# Minibinder substitutions against a DUF1667 domain-containing protein

The target was a bacterial DUF1667 domain-containing protein.

Target sequence: MSKKVIITCINCPMGCEVELTVENEKIISIEGNRCPAGKEYVKEEYYNPTRILTTTMRVKNGVLPVIPVKSSKPIPKNKLKEAMIKTAEKEIEAPIRINEVLIENIVDTEADIVASRSLDKNL

Starting minibinder: GSDEEFIAKFKEKVEKALEEDDDDSADKAIEILQEFLEQNKSEKMAEKLTKLFNAFILMKMLRD

Here is the predicted structure of the unmutated complex.
């Protein structure tokens, strides 16, 4: 049984919505791309989806007890849960600067976990 | 307000923020978390809210 999947191509400003027809977890047709790069982008995204991890880390001695963090680049979707759990297990000391690397190479993705904002130390 | 009522309000607001399919849904949810942590700064409450938050946002990211 086939299904339809729509992926927005982000390779160019056009933002084409590309429709994939999938059968048995395999792409059998692709429609709506305006360039060859768009076709390759949606194939890669479908077979190997990646996302920026957005989450929080616990902070010791900060003006707030958590800080927003994100991955330095998209990581495989199937590693998001493991990455979030590993990030949640760690506590870091304030002060923290925006873009500071807080965890290197999260779950072997070559992505780092970085601070999304600065957080001052508690007085 | 009991701790259960406080947590229930948190859950409701985070779920509402994450129902939107826009680029800033996660940022809105983080703002809600920070507001609630400001209202109750106990370490035990922070742990509970953060665990709940992570479960909700993970489900959102996997669904998208």
């Amino acid at each position: 049984m086939s299904k339809k999947v729509i992926i927005t191509c982000i390779n160019c400003p056009m933002g084409c919505e590309v429709e994939l027809t999938v059968e048995n977890e395999k792409i059998i047709s692709i429609e709506g791309n305006r360039c060859p790069a768009g076709k390759e982008y949606v194939k890669e995204e479908y077979y190997n989806p990646t996302r920026i991890l957005t989450t929080t880390m616990r902070v010791k001695n900060g003006v707030l007890p958590v800080i927003p963090v994100k991955s330095s680049k998209p990581i495989p979707k199937n590693k998001l849960k493991e990455a979030m759990i590993k990030t949640a297990e760690k506590e870091i000391e304030a002060p923290i600067r925006i873009n500071e690397v807080l965890i290197e190479n999260i779950v072997d993705t070559e992505a780092d976990i970085v601070a999304s904002r600065s957080l001052d130390k508690n007085l | 307000g009991s701790d259960e009522e406080f947590i229930a309000k948190f859950k409701e607001k985070v779920e509402k923020a994450l129902e939107e399919d826009d680029d800033d849904s996660a940022d809105k949810a983080i703002e809600i978390l920070q507001e609630f942590l400001e209202q109750n700064k106990s370490e035990k409450m922070a742990e509970k809210l953060t665990k709940l938050f992570n479960a909700f946002i993970l489900m959102k990211m996997l669904r998208d």

All structures and binding outcomes here were computed predictions, and none was measured.

## Step 1: L37F and L62N

With L37F and L62N, the binder ranked far lower than the template, the best design so far and here still the starting sequence. Leu37, in binder helix 2, had rested on target Pro65 and Val66, while Leu62, in helix 3, had met target Lys77 through both packing and a backbone hydrogen bond. The variant could not be placed reliably, and the effects of the two substitutions could not be separated.

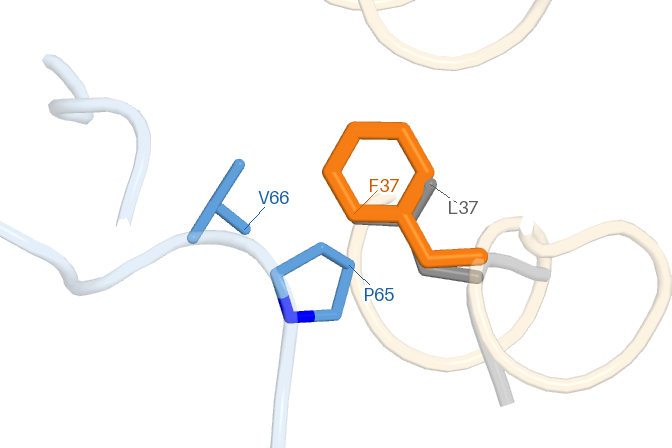
L37F beside target Pro65 and Val66, with the old side chain in gray, the new one in orange and target residues in blue. Throughout, dashed lines are the polar contacts of just the one model drawn; some don't hold up in repeat predictions, and the text doesn't count them.

## Step 2: L37F and M61L

Pairing L37F with M61L was predicted to impair binding. Phe37 kept leucine's contacts with target Pro65 and Val66. In helix 3, Leu61 touched target Leu53 as methionine had, and also reached Leu80. Branched leucine may have fitted less well than flexible methionine, but the contacts did not explain the decline.

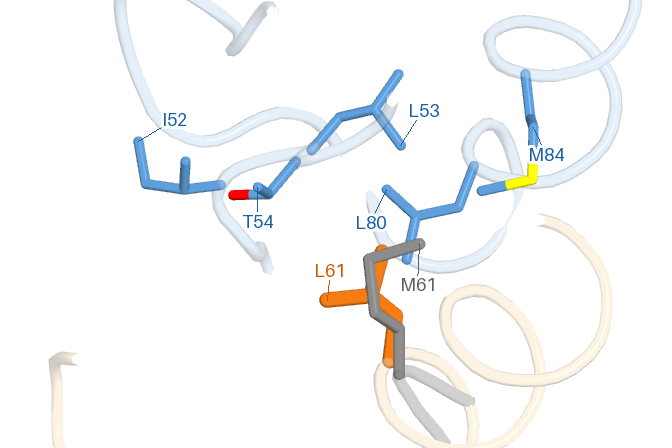
M61L near target Leu53, Thr54 and Leu80.

## Step 3: A26L

A26L made the design less likely to bind, by the model. Ala26, in helix 2, had only grazed target Thr54, and with leucine there no dependable binding arrangement emerged. A branched, nonpolar side chain may have been a poor match for this edge of the interface.

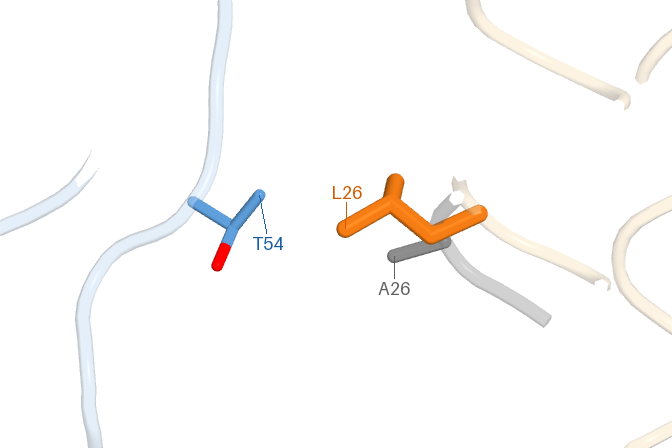
A26L next to target Thr54.

## Step 4: M61F

M61F alone ranked far lower. Met61 had lain against target Leu53, whereas the phenylalanine variant had no well-defined position on the target. Both side chains are hydrophobic, so shape was the likelier problem: a rigid ring cannot bend around its neighbors as methionine can.

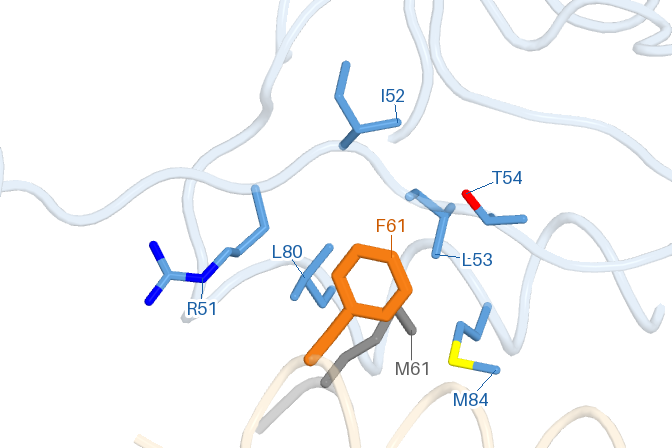
M61F among target Leu53, Thr54, Leu80 and Met84.

## Step 5: A26T and N54Y

Together, A26T and N54Y were predicted to impair binding. Thr26 sat more closely against target Thr54 than alanine had. In helix 3, Tyr54 exchanged asparagine's hydrogen bond to target Thr55 for one to the Thr56 backbone, stayed on Met84 and reached Ala88. These plausible contacts left the result unexplained, and either substitution could have been responsible.

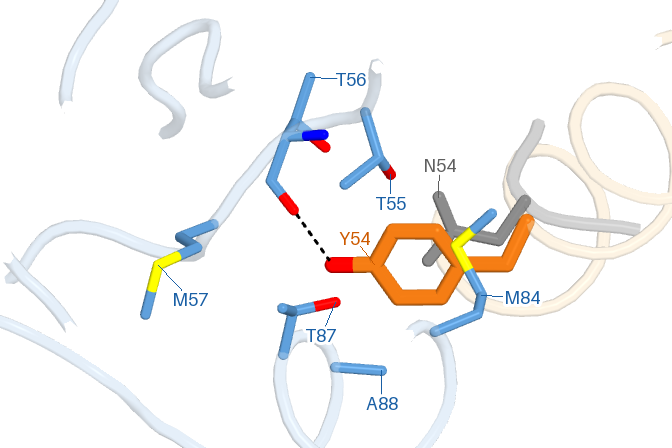
N54Y near target Thr55, Thr56, Met84 and Ala88.

## Step 6: K41R

K41R left the ranking essentially unchanged. Lys41, in the binder loop after helix 2, had no lasting contact with the target, while arginine hydrogen-bonded to the backbone of target Val63. An exposed bond competes with water, which may be why it added little. The substitution was not kept.

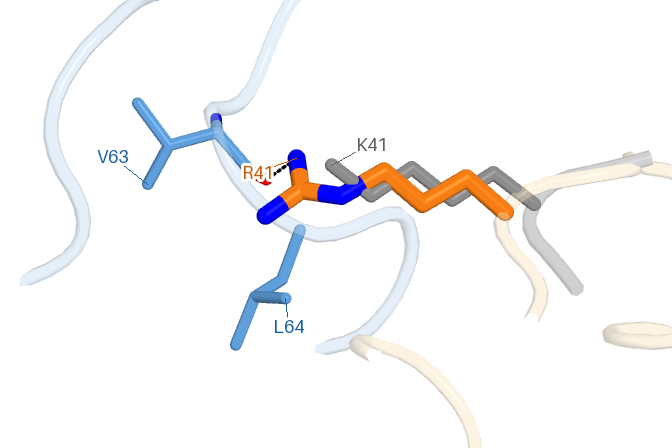
K41R beside target Val63 and Leu64.

## Step 7: L37F and T50P

The combination of L37F and T50P ranked about level with the template. Phe37 again lay on target Pro65 and Val66. In helix 3, Thr50 had brushed target Thr56 and Val66, and proline settled against Val66. Binder Glu38 and Leu62 stopped packing on target Leu64 and Lys77, respectively. Neither substitution was adopted, but the tie suggested that the partners of L37F had mattered in steps 1 and 2.

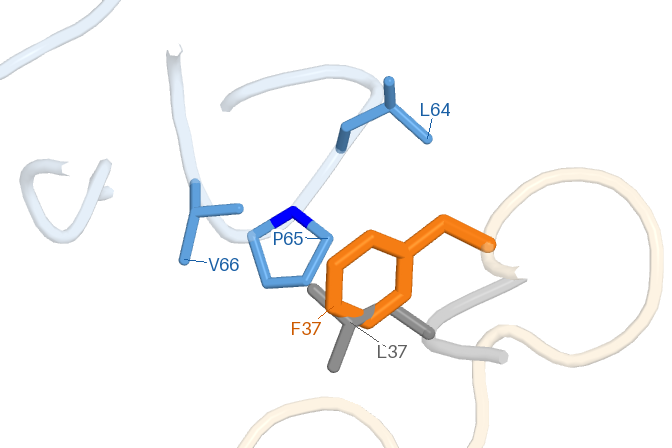
L37F with target Leu64, Pro65 and Val66.

## Step 8: A26K and I30E

A26K with I30E was predicted to improve binding, and the pair became part of the template. Lys26 lightly touched target Ile52 as well as Thr54. One turn along helix 2, Glu30 kept isoleucine's contact with target Pro68 and added Thr54, which binder Met61 now also reached. Long side chains with charged tips can pack through their stems while their ends stay hydrated, which may have suited this partly polar surface. Neither substitution was tested alone.

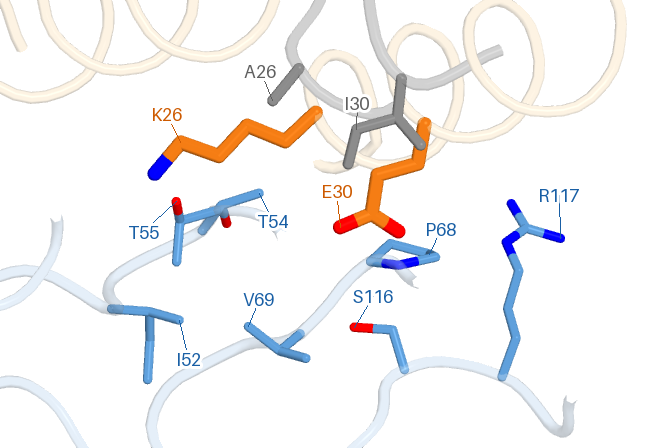
I30E and A26K near target Ile52, Thr54, Pro68 and Arg117.

## Step 9: T50F and M61Y

Introducing T50F and M61Y made binding far less likely, by the model. In the template, Thr50 lay against target Thr56, and Met61 against Leu53, Thr54 and Leu80. With both aromatic rings present, the binder could not be positioned with confidence. The result echoed M61F, although Phe50 may also have contributed.

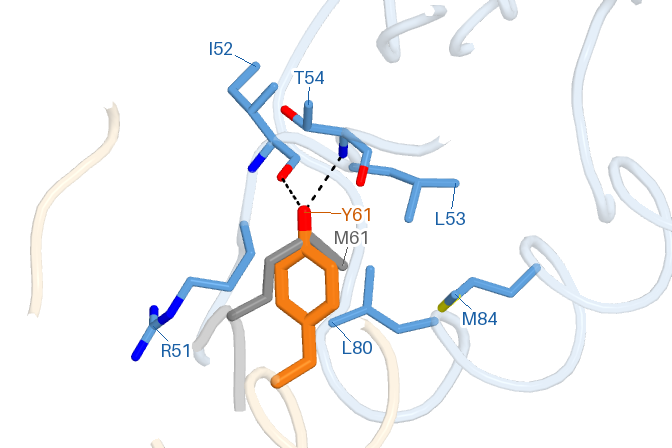
M61Y among target Leu53, Thr54 and Leu80.

## Step 10: E31D

E31D ranked higher and was carried forward. Glu31, in helix 2, had scarcely reached target Arg117, but aspartate formed a salt bridge with it. Binder Glu30 gained a salt bridge to the same arginine, and Asp27 a backbone hydrogen bond. Binder Gln34 gave up its hydrogen bond to Arg117 and gained contact with Pro68. Since the charge was unchanged, the shorter side chain probably helped by positioning its carboxylate better and drawing Arg117 into the acidic cluster.

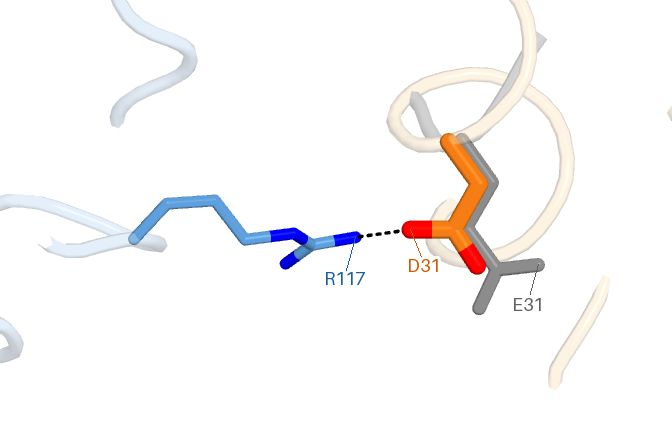
E31D next to target Arg117.

## Step 11: N54I and M61L

N54I combined with M61L was predicted to impair binding severely. Ile54 stayed on target Met84 but could not make asparagine's hydrogen bonds to Thr55 and Thr56. Leu61 retained target Leu53 and Leu80 but lost Thr54. Binder Gln34 left Pro68, while Lys41 and Phe53 picked up Leu64 and Thr54, respectively. Leaving the target strand without its polar partner was a plausible cost, though M61L may have shared the responsibility.

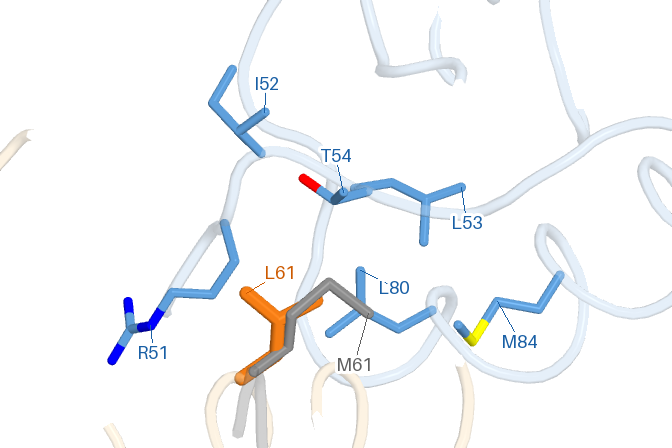
M61L beside target Leu53, Thr54 and Leu80.

## Step 12: L58E

The L58E variant ranked below the template. Leu58, in helix 3, had packed against Lys81 and Met84 on a target helix. Glutamate still touched Met84 and formed a salt bridge with Lys81, but binder Asn54 lost its contact with Met84 and its hydrogen bond to Thr55. The charge pair apparently did not compensate for the nonpolar surface removed.

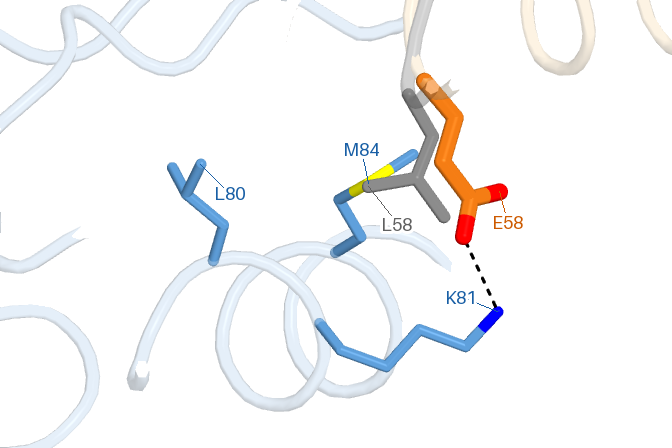
L58E near target Leu80, Lys81 and Met84.

## Step 13: L58S

By the model, L58S was also less likely to bind than the template. Small, polar serine lost target Lys81 and only skimmed Met84. Binder Asn54 lost the same contacts as in step 12, and Leu62 touched target Leu80 in place of Met61. Both variants at position 58 suggested that leucine's hydrophobic bulk helped seat helix 3 and support its neighbors.

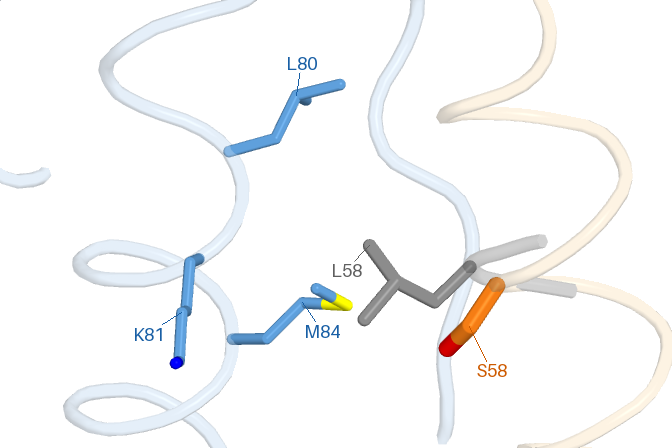
L58S near target Leu80, Lys81 and Met84.

## Step 14: K16A and I57M

K16A and I57M made no appreciable difference to predicted binding, so the template stood. Position 16, in helix 1, stayed clear of the target as either residue. In helix 3, Met57 took over isoleucine's contact with target Thr54, although binder Met61 lost its own. Position 57 seemed to accept either nonpolar side chain.

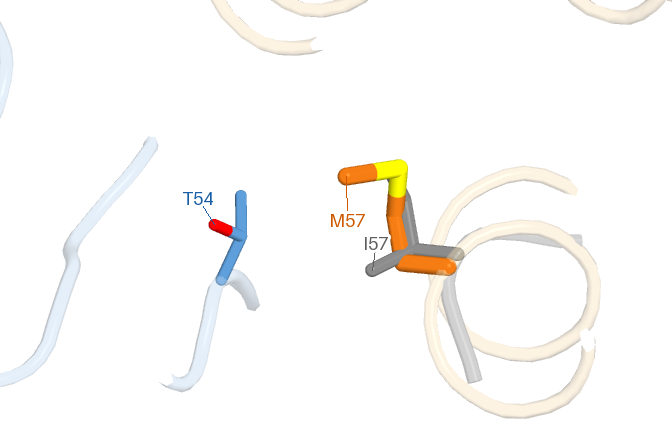
I57M against target Thr54.

## Step 15: Q34M and M61W

A design carrying Q34M and M61W ranked lower. In helix 2, Met34 kept glutamine's contacts with target Leu64 and Pro68 but not Arg117. Trp61 retained target Leu53, Thr54 and Leu80, extended to Met84 and made a backbone hydrogen bond with Lys77. Meanwhile, binder Leu58 lost Lys81 and Met84, and Leu62 lost its bond to Lys77. Binder Lys41 and Phe53 gained the same contacts as in step 11. A large ring could therefore be modelled at position 61, but it appeared to displace its neighbors.

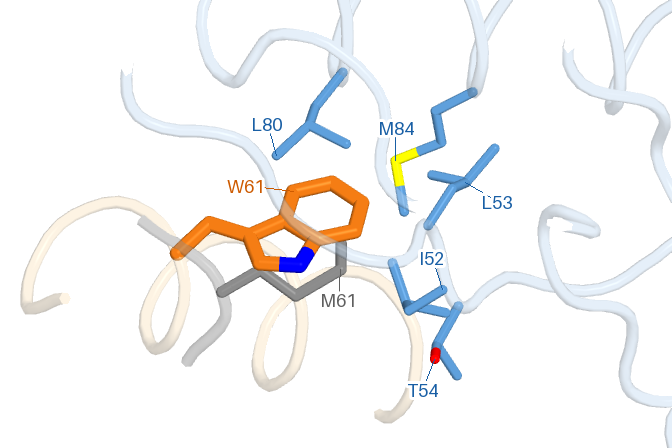
M61W among target Leu53, Thr54, Leu80 and Met84.

## Step 16: E38I and F53M

Predicted binding was greatly impaired by E38I with F53M. Glu38, in helix 2, had leaned on target Leu64, and Phe53, in helix 3, on target Thr56. No credible complex was obtained for the variant. The loss of an aromatic face or of a helix-friendly charged residue could each have mattered, but the pair did not distinguish them.

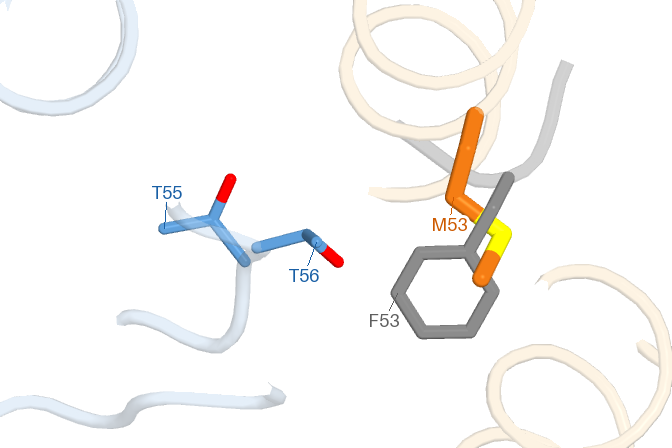
F53M beside target Thr55 and Thr56.

## Step 17: L62D

L62D ranked far below the template. Aspartate preserved the backbone hydrogen bond to target Lys77, but lost leucine's packing against it and formed no salt bridge. Binder Gln34 also came away from Pro68, and Met61 from Thr54. Together with L62N in step 1, this suggested that short polar side chains did not suit this end of helix 3. Their poor helix-forming tendency may have contributed, since losing the Lys77 packing had been tolerated in step 7.

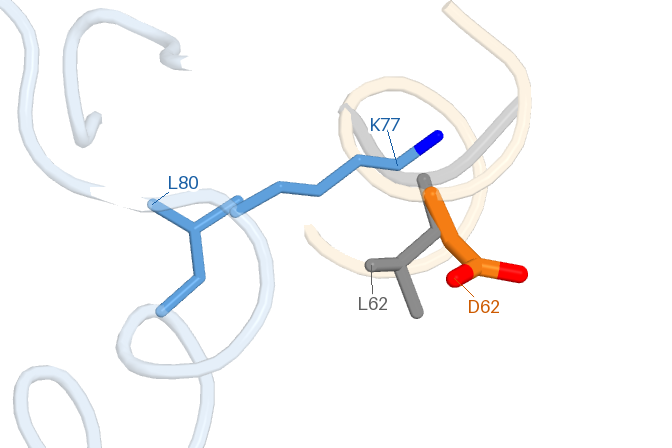
L62D near target Lys77 and Leu80.

## Step 18: Q34M and M59K

Q34M with M59K was predicted to improve binding, and both were kept. Met34 again lay on target Leu64 and Pro68 without touching Arg117, offering those nonpolar residues a better chemical match than glutamine. Position 59, in helix 3, made no persistent target contact before or after, so any benefit from lysine was presumably indirect. The gain could not be assigned to either substitution, but it pointed to Trp61 as the likelier liability in step 15.

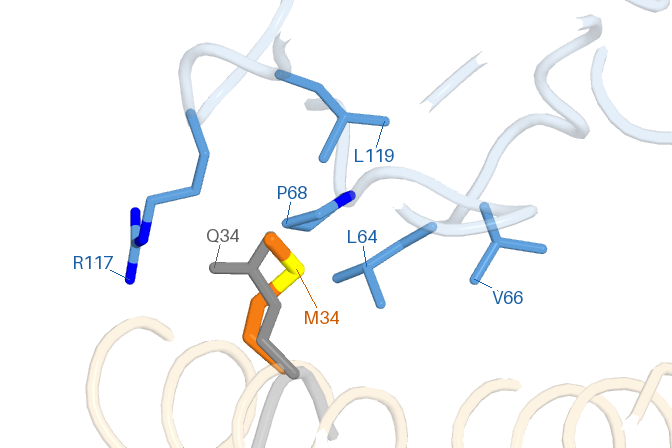
Q34M near target Leu64, Pro68 and Arg117.

## The final design

The best design overall carried A26K, I30E, E31D, Q34M and M59K. It ranked far higher than the starting binder, and its interface was predicted with confidence.

Final sequence: GSDEEFIAKFKEKVEKALEEDDDDSKDKAEDILMEFLEQNKSEKMAEKLTKLFNAFILKKMLRD

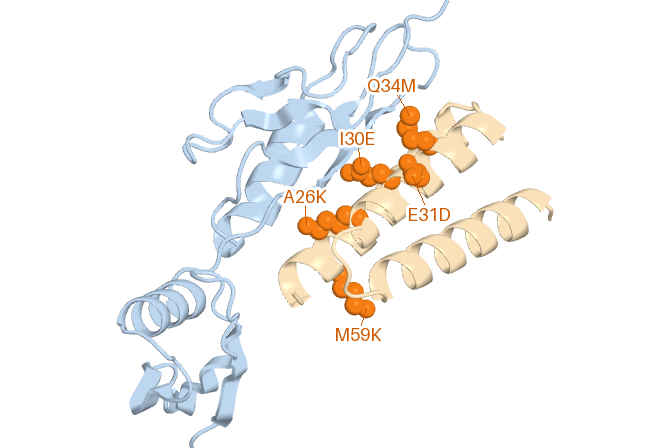
The final complex, with the target in pale blue, the binder in pale orange and side chains that differ from the start as orange spheres.

## What this target wants from a binder

On binder helix 2, the predictions favored an acidic patch facing target Arg117. Asp31 and Glu30 formed salt bridges with it, supported by a backbone hydrogen bond from Asp27, and Glu30 also bonded to target Ser116. E31D was the only substitution shown to improve predicted binding by itself. Nearby, Lys26 bonded to the target Ile52 backbone, at a position where leucine had been disfavored. Farther along, Met34, Leu37 and the stem of Glu38 supplied nonpolar cover for target Leu64, with Met34 also on Pro68.

On helix 3, the predictions favored keeping flexible Met61 against target Leu53, Thr54 and Leu80, hydrophobic Leu58 against Lys81 and Met84, and leucine at position 62, whose backbone bonded to Lys77. Thr50, Phe53, Asn54 and Ile57 lined the target strand at Thr54 and Thr56, and Asp64 made backbone hydrogen bonds with Arg51 and Lys77. The case for a small hydrogen-bonding residue at 54 and an aromatic one at 53 was weaker, as they were changed only in pairs.

The predictions argued against rings at binder position 61, and less clearly against leucine there. They also disfavored polar or acidic replacements at 58 and 62, even opposite a target lysine. A new hydrogen bond or salt bridge was not enough by itself to raise the ranking, particularly when it cost existing hydrophobic packing.